# Tuning an antibody Fv against a bacterial STAS domain-containing protein

The target is a bacterial STAS domain-containing protein: MSEEFSLTHQVDDTVLIIRTNGYLNDLGAEQVDEICSEHLEKSINKIVINLEQSPLINSIGISILIGVIEAIEESEGALAFTNLTPTNRKTFEMMGLLQFAQPFDKEEEAVAKFKG

The starting antibody Fv is: VH: EVQLVESGAEVKKPGSSVKVSCKASGYTFNDYAYHWVRQAPGQGLEWMGGIIPIFGAIYYAQKFQGRVTITADESTSTAYMELSSLRSEDTAVYYCARSDWSNDARLDVWGQGTTVTVSS VL: QSALTQPASVSGSLGQSVTISCTGTSSDVVAYIPISWYQQHPGKAPNLMIYEDTRASGVSNRFSGSKSGNTASLTISGLQAEDEADYYCSSEIEVFVNVFGGGTKLTVL

Here is the predicted structure of the unmutated complex.
């Protein structure tokens, strides 16, 4: 948890998978937003964000993720969050993120759902 | 004018409750989160909890969980904090403050403070 | 007690500079979490001065904020008598869960 923020991403068939590592603040969430936007431009709009290595998230990061949700919804896509901590799951519920995005315990569950 | 105006000073007995109000004016109430911060005589600032009315989200410091209730009334642009089972160590000035909910490390407008004295 | 530690007091001479530190109790907290600084004069509510390195509206450019590792710093240059006050750092330690440092009394000599 002492590492600088990073992410990896891959496209598995038609599903974009993003795995973050580190603090999901404005800088981290902006990187997620950039990757999502690039793939939406290529009509890849089924997106899985794995937060297993990002237990710490701030309010600016959440605000940016709400914008990501809106962009995916406008493209008629789907978004999943995986590996949310109990604290983050509660916060995402209270702030309305889980009205649009689906939570899954594990990444592979979300990917299987979106490949469907 | 942007401001937060708190209710008046209170003198309370141990074991009772106090409810402090914080009326917002000069801006759109729902654009902000509202925080409660207390300060005992000669002591530092202590965050108690807050509310984000547009989401209905309420957060409490662990120390106060179970004794504090924070609410908001959009129709009157007013936030409330109620502290129960009062003790002498709850004697303090109770401040309300606002933040943009996306920048909640920034308490940019504060109420004048409400003195609550708990005496036996 | 607090996740943020400040010295109890600092002092500086008129016209000089002083730095007030705010250190996280976890080795990486301050490096990644935004820090705000508040000034409080006796009998008054606190005032927001700095968020990270950005000054609040109306705050003199004599006030600046910075970070190095797990320590945030508030620097006040060109010290004036009216800078004598208590200074608090603050952070969001979890989403919308906030904490204040213990506060630092600045004395202007």
């Amino acid at each position: 948890m002492s590492e600088e923020f990073s992410l990896t991403h891959q496209v598995d068939d038609t599903v974009l998978i993003i795995r973050t590592n580190g603090y999901l603040n404005d800088l981290g969430a902006e990187q997620v937003d950039e990757i999502c936007s690039e793939h939406l431009e290529k009509s890849i709009n089924k997106i899985v964000i794995n937060l297993e290595q990002s237990p710490l998230i701030n309010s600016i990061g959440i605000s940016i993720l709400i914008g990501v949700i809106e962009a995916i919804e406008e493209s008629e896509g789907a978004l999943a969050f995986t590996n949310l901590t109990p604290t983050n799951r509660k916060t995402f519920e209270m702030m309305g993120l889980l009205q649009f995005a689906q939570p899954f315990d594990k990444e592979e569950e979300a990917v299987a759902k979106f490949k469907g | 004018e942007v401001q937060l105006v708190e209710s008046g000073a209170e003198v309370k007995k141990p074991g009772s409750s106090v409810k402090v109000s914080c009326k917002a004016s000069g801006y759109t109430f729902n654009d902000y989160a509202y925080h409660w911060v207390r300060q005992a005589p000669g002591q530092g600032l202590e965050w108690m909890g807050g509310i984000i009315p547009i989401f209905g989200a309420i957060y409490y410091a662990q120390k106060f969980q179970g004794r504090v209730t924070i609410t908001a009334d959009e129709s009157t642009s007013t936030a409330y904090m109620e502290l129960s089972s009062l003790r002498s160590e709850d004697t303090a000035v109770y401040y309300c403050a606002r933040s943009d909910w996306s920048n909640d490390a920034r308490l940019d407008v504060w109420g004048q403070g409400t003195t609550v004295t708990v005496s036996s | 007690q607090s996740a943020l530690t400040q010295p109890a007091s600092v002092s500086g001479s008129l016209g000089q500079s002083v730095t007030i530190s705010c250190t996280g109790t976890s080795s990486d907290v301050v490096a990644y979490i935004p820090i705000s600084w508040y000034q409080q004069h006796p009998g008054k509510a606190p005032n927001l001065m700095i968020y990270e390195d950005t000054r609040a509206s109306g705050v003199s450019n004599r006030f600046s904020g910075s970070k190095s590792g797990n320590t945030a710093s508030l620097t006040i240059s060109g010290l004036q008598a009216e800078d004598e006050a208590d200074y608090y750092c603050s952070s969001e330690i979890e989403v919308f869960v906030n904490v204040f440092g213990g506060g630092t009394k600045l004395t202007v000599l």

Every structure and outcome here comes from a prediction model, and none has been measured in the lab.

## The CDR-H3 tryptophan

Round 1 tries H:W101F, and predicted binding is sharply reduced. (H: and L: mark the antibody's heavy and light chains, each numbered sequentially; target residues have no prefix.) The tryptophan lies against I66 and M95, two hydrophobic residues on the target's helices. With phenylalanine, the model cannot place the antibody reliably, so there are no new contacts to compare. The smaller ring probably covers too little of this patch.

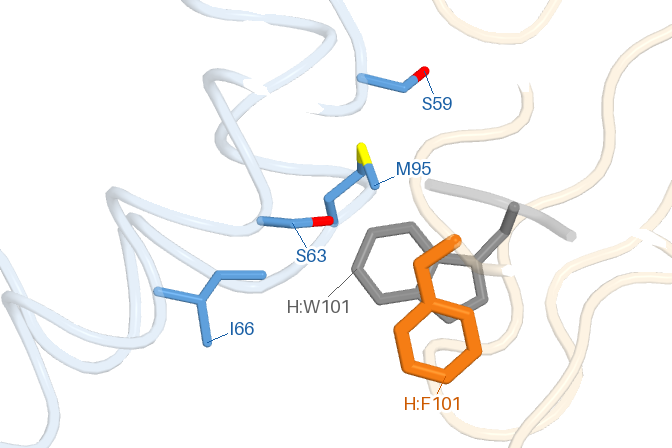
H:W101F beside target residues S59, S63, I66 and M95, with the old side chain in gray, the new one in orange and the target's residues in blue. In every panel, a dashed line is a polar contact in that particular model; only those that persist from model to model count as bonds in the text.

## CDR-L1 and the target's N-terminus

In round 2, L:Y32I improves predicted binding. The tyrosine touches S2, E3 and Y23 and hydrogen bonds to the backbone of S2 and E3. Isoleucine keeps only the Y23 contact. Nearby, L:I33 leaves Y23, while H:F55 picks up I66. The local losses do not explain the gain, though the Fv may settle better against the helices. This design becomes the baseline.

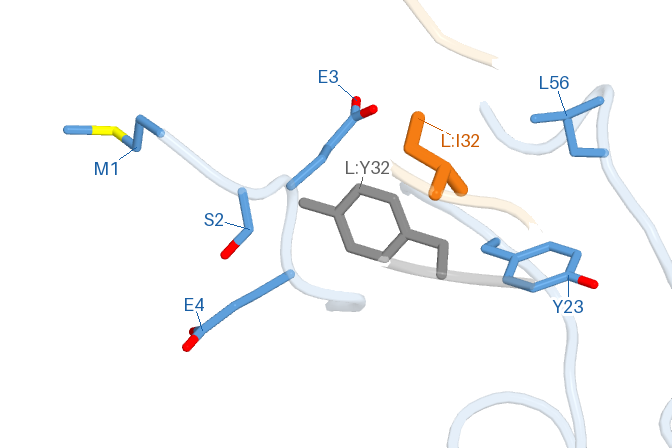
L:Y32I with the target's N-terminal residues M1 to E4, along with Y23 and L56.

Round 3 makes L:I32N, which is inferior by the score. Isoleucine offers a nonpolar surface to the ring of Y23, whereas the asparagine variant yields no trustworthy arrangement of the complex. A small polar amide is plausibly a poorer partner for that ring. The isoleucine stays.

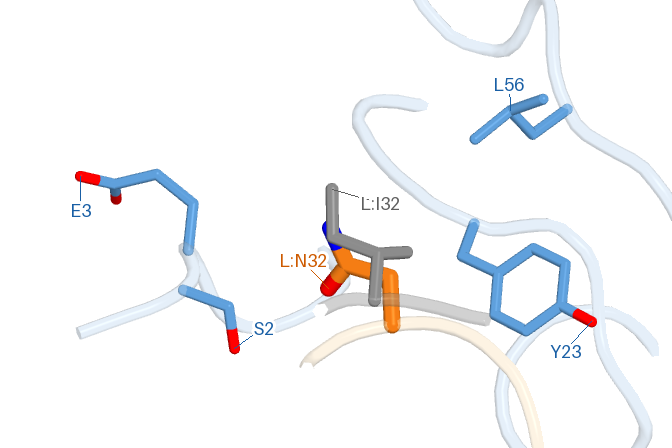
L:I32N near target residues S2, E3, Y23 and L56.

## The CDR3 loops around I57 and S59

Round 4 pairs L:E94R with L:V95T, and predicted binding is improved. The valine sits against N58, I62 and T91. Threonine has much the same shape and keeps I62, but adds a hydroxyl that hydrogen bonds to the backbone of I57. Its own backbone bonds to that of I57 too. Position L:94 stays peripheral, grazing T87 as glutamate and L56 and I57 as arginine.

Elsewhere, H:N103 meets I60, L:E92 meets N58, H:D104 trades a hydrogen bond to N58 for one from its backbone to S59, and H:F55 lets go of I66. Satisfying the exposed backbone of a target loop is an attractive explanation, but the two substitutions cannot be credited separately. Both enter the baseline.

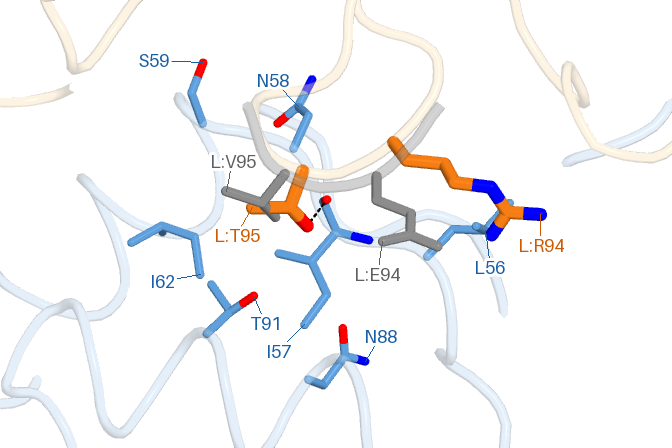
L:V95T and L:E94R beside the target's L56 to S59 stretch, I62, N88 and T91.

With H:D104Y and L:T95W in round 5, predicted binding falls steeply. The tyrosine keeps the backbone hydrogen bond to S59 and also rests against that residue. The tryptophan preserves the backbone pairing with I57, but loses the side-chain hydrogen bond and touches T91 instead of I62. The missing hydroxyl or the bulk of either ring could be responsible, and neither substitution is kept.

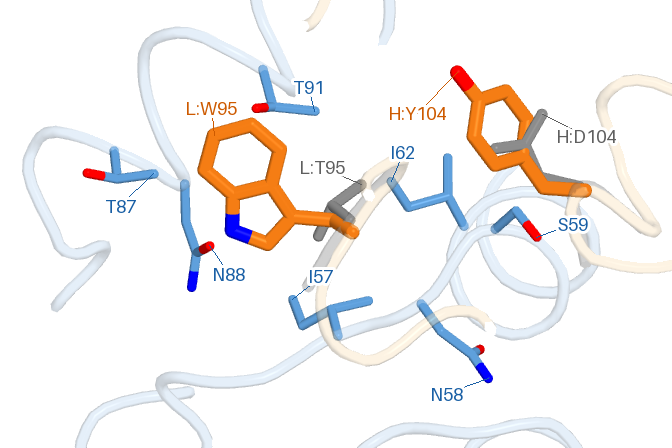
L:T95W and H:D104Y with target residues including I57, S59, I62 and T91.

Round 6 combines L:A31S and L:T95V, a pair that proves far inferior by the score. In CDR-L1, the alanine touches Y23, while serine finds no lasting partner. The restored valine contacts N58, S59, I62 and T91 but makes neither hydrogen bond to I57. L:F96 also leaves S59 and M95, and L:I32 gains L56. This suggests that broader packing is no substitute for bonding to I57, although the serine may share the blame. The baseline stands.

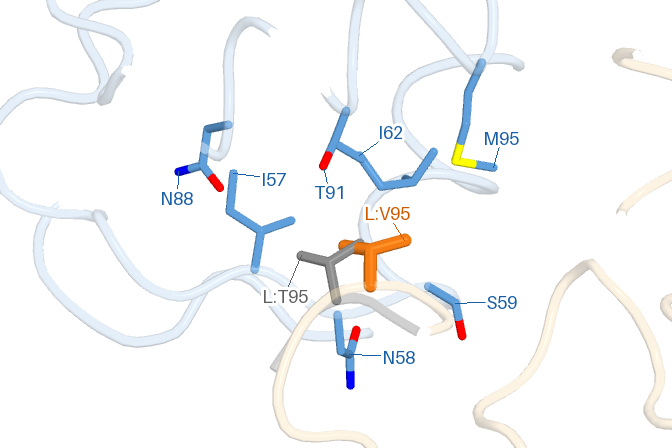
L:T95V among target residues I57, N58, S59, I62, N88, T91 and M95.

## The surfaces facing S59 and Y23

Round 7 brings H:D104L and L:I32Y, and the result is superior by the score. Leucine retains the backbone hydrogen bond to S59 and adds packing there, while removing a charge that may be costly to bury. The isoleucine at L:32 has no consistent contact in the outgoing baseline. Tyrosine reaches E3, E4 and Y23, hydrogen bonds to the backbone of E4, and bonds to N25 through its own backbone. L:R94 settles against L56, and L:F96 withdraws from S59 and M95.

Both substitutions are carried forward, which reverses round 2. The tyrosine may be more useful now that CDR-L3 has changed, or the leucine may supply the gain.

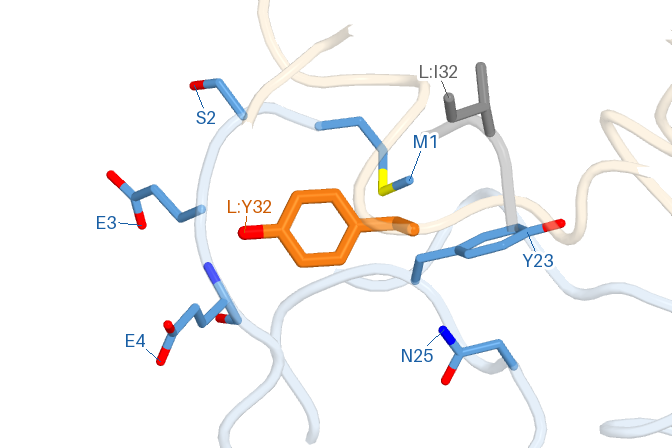
L:I32Y near target residues M1 to E4, Y23 and N25, with the old binder laid onto the new pose.

In round 8, H:L104F and the framework substitution L:Y51R together reduce predicted binding. Phenylalanine holds the backbone bond to S59 but loses leucine's packing. At L:51, old and new side chains alike only brush I60. L:F96 gains S59, I62 and T91, while H:N103 loses I60, L:R94 loses L56 and L:T95 loses T91. The rigid ring or the new charge may be nudging the loops out of place. Both are discarded.

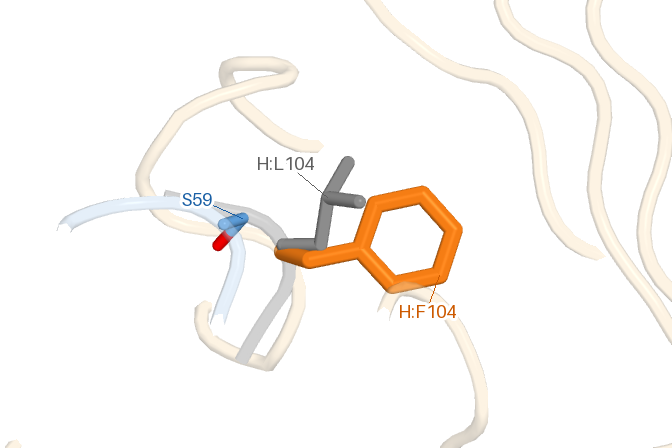
H:L104F next to target residue S59.

## CDR-H2 and the methionine pair

Round 9 tests H:F55W with L:Y32V, and predicted binding is greatly reduced. Tryptophan contacts M95 just as phenylalanine does, gaining no partner for its extra size. Valine keeps Y23 and the backbone bond to N25, but gives up E3 and E4. Since a similar shortening at L:32 is favorable in round 2, the cost may lie with the tryptophan, or this baseline may depend more on the tyrosine. It remains as it was.

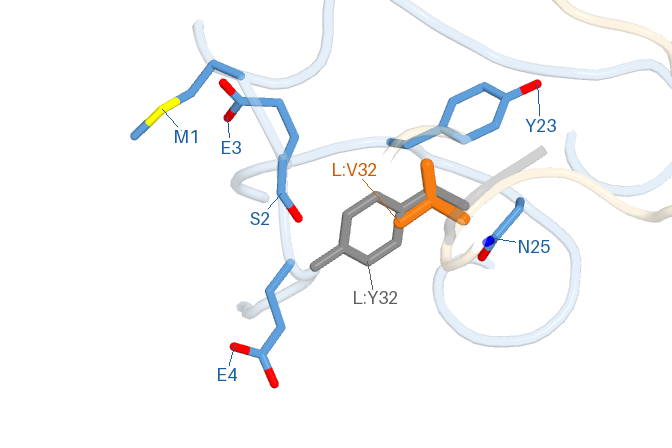
L:Y32V with target residues M1 to E4, Y23 and N25.

H:A57G, alone in round 10, is far inferior by the score. Alanine's methyl group rests on M94, and glycine hardly reaches it. The effects spread: H:Y59 loses its hydrogen bond to T91, L:T95 loses T91 and L:R94 loses L56, although L:F96 gains S59, I62 and M95. The methyl probably both covers the methionine and steadies a loop that glycine makes more flexible. Alanine is retained.

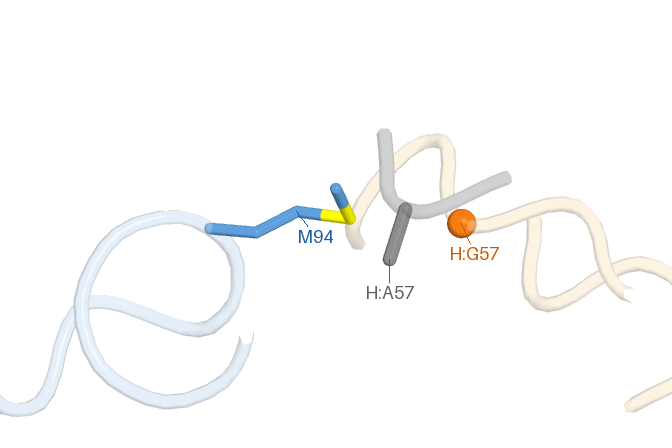
H:A57G beside target residue M94.

## Along the light-chain loops

Round 11 introduces two amides, L:Y32N and L:T95Q, and predicted binding drops a long way. Asparagine keeps Y23 and the backbone bond to N25 but loses E3 and E4. Glutamine still packs against T91 and forms hydrogen bonds to N88 and T91, at the expense of both bonds to I57. The contacts of H:A57 with M94 and L:R94 with L56 also disappear. The new hydrogen bonds apparently do not repay the combined losses, and the pair is dropped.

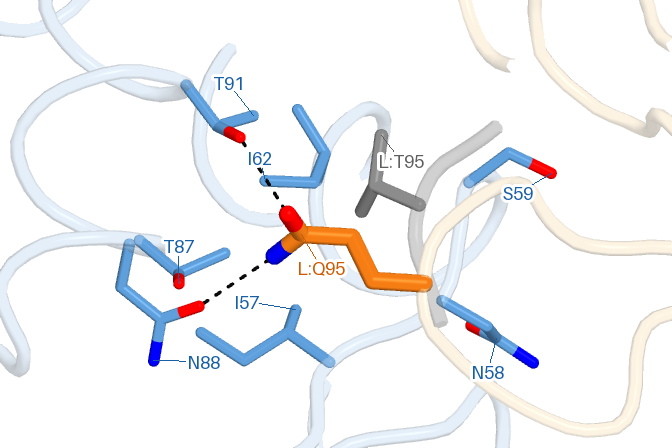
L:T95Q among target residues I57, N58, S59, I62, T87, N88 and T91.

For L:D28I in round 12, predicted binding is reduced. Aspartate lies against S2, whereas isoleucine makes no persistent contact. Again H:A57 slips off M94 and L:R94 off L56, while L:F96 gains S59, I62 and T91. A polar side chain probably suits the target's polar N-terminus better than a hydrophobic one, and the baseline keeps its aspartate.

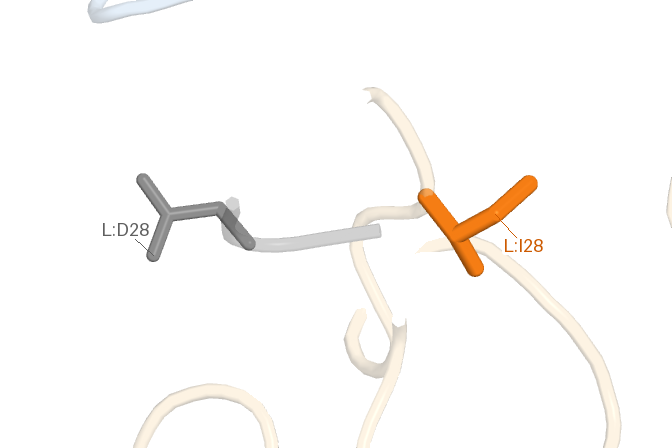
L:D28I with the old binder laid onto the new pose and no target residue near enough to draw.

Round 13 joins H:F55Y to L:R94E and comes out inferior by the score. Tyrosine maintains the M95 contact, and glutamate keeps L56 but loses arginine's contact with T87. Hydrogen bonds also vanish between L:Y32 and E4, between L:E92 and Y23, and between the backbones of L:T95 and I57. The charge reversal may unsettle the light-chain loops, but an effect of the added hydroxyl near M95 cannot be excluded. Neither substitution is adopted.

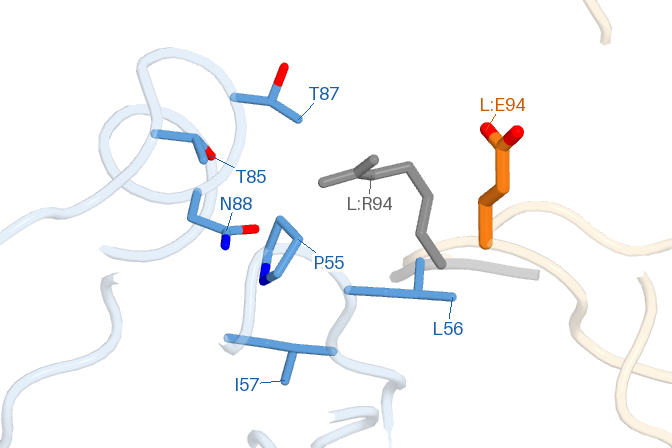
L:R94E near target residues P55, L56, I57, T85, T87 and N88.

In round 14, L:I33N lowers predicted binding. Isoleucine leans on Y23, while asparagine hydrogen bonds to N58 instead. New contacts appear, including L:P34 with I60, but H:N103 loses I60, H:L104 loses its backbone bond to S59 and L:Y32 loses E3. Nonpolar contact with Y23 seems to be worth more here than the new hydrogen bond, so isoleucine remains.

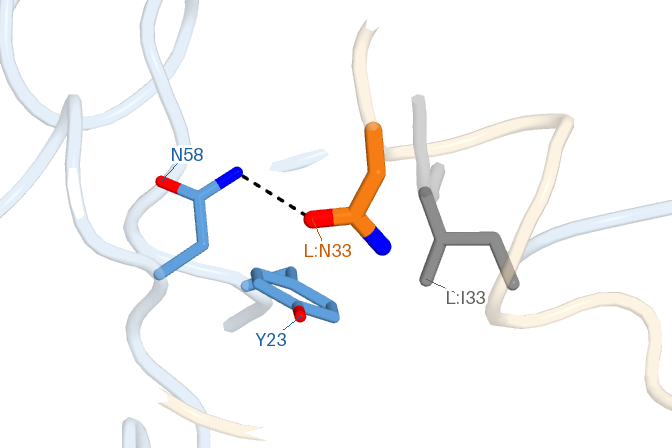
L:I33N with target residues Y23 and N58.

## What this target wants from a binder

The best design overall is the baseline from round 7: VH: EVQLVESGAEVKKPGSSVKVSCKASGYTFNDYAYHWVRQAPGQGLEWMGGIIPIFGAIYYAQKFQGRVTITADESTSTAYMELSSLRSEDTAVYYCARSDWSNLARLDVWGQGTTVTVSS VL: QSALTQPASVSGSLGQSVTISCTGTSSDVVAYIPISWYQQHPGKAPNLMIYEDTRASGVSNRFSGSKSGNTASLTISGLQAEDEADYYCSSEIRTFVNVFGGGTKLTVL

It differs from the start by H:D104L, L:E94R and L:V95T. Its predicted binding is greatly improved, and its interface is modelled with confidence.

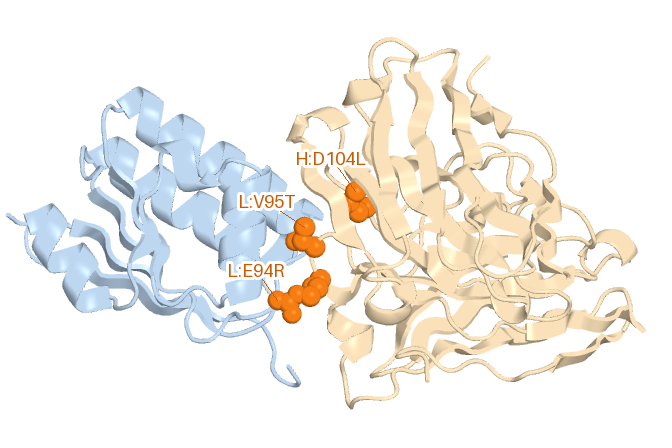
The final complex, with the target in pale blue, the binder in pale orange and the side chains that differ from the start as orange spheres.

On the helical patch formed by I66, M94 and M95, the predictions favor well-fitted hydrophobic cover. Single substitutions give the clearest support to tryptophan at H:101 and alanine at H:57, since shrinking either is very costly. H:I52, H:F55 and H:Y59 complete that surface.

Around I57 and S59, they favor hydrogen bonds to the target's backbone, supplied by the compact L:T95 and by L:E92, with arginine at L:94 and leucine at H:104 packing alongside. The preferences at L:94, L:95 and H:104 rest on paired substitutions, but every design that replaces the threonine is far inferior by the score.

Near Y23 and the N-terminus, they favor a nonpolar L:I33 and a polar L:D28. Position L:32 accepts isoleucine or tyrosine, depending on the rest of the interface.

The predictions argue against small polar side chains facing Y23 and, more tentatively, against aromatic rings at H:104 or larger side chains at H:55 and L:95. Extra contacts alone are a poor guide: L:F96 touches more of the target in many of the inferior designs, which give up contacts elsewhere.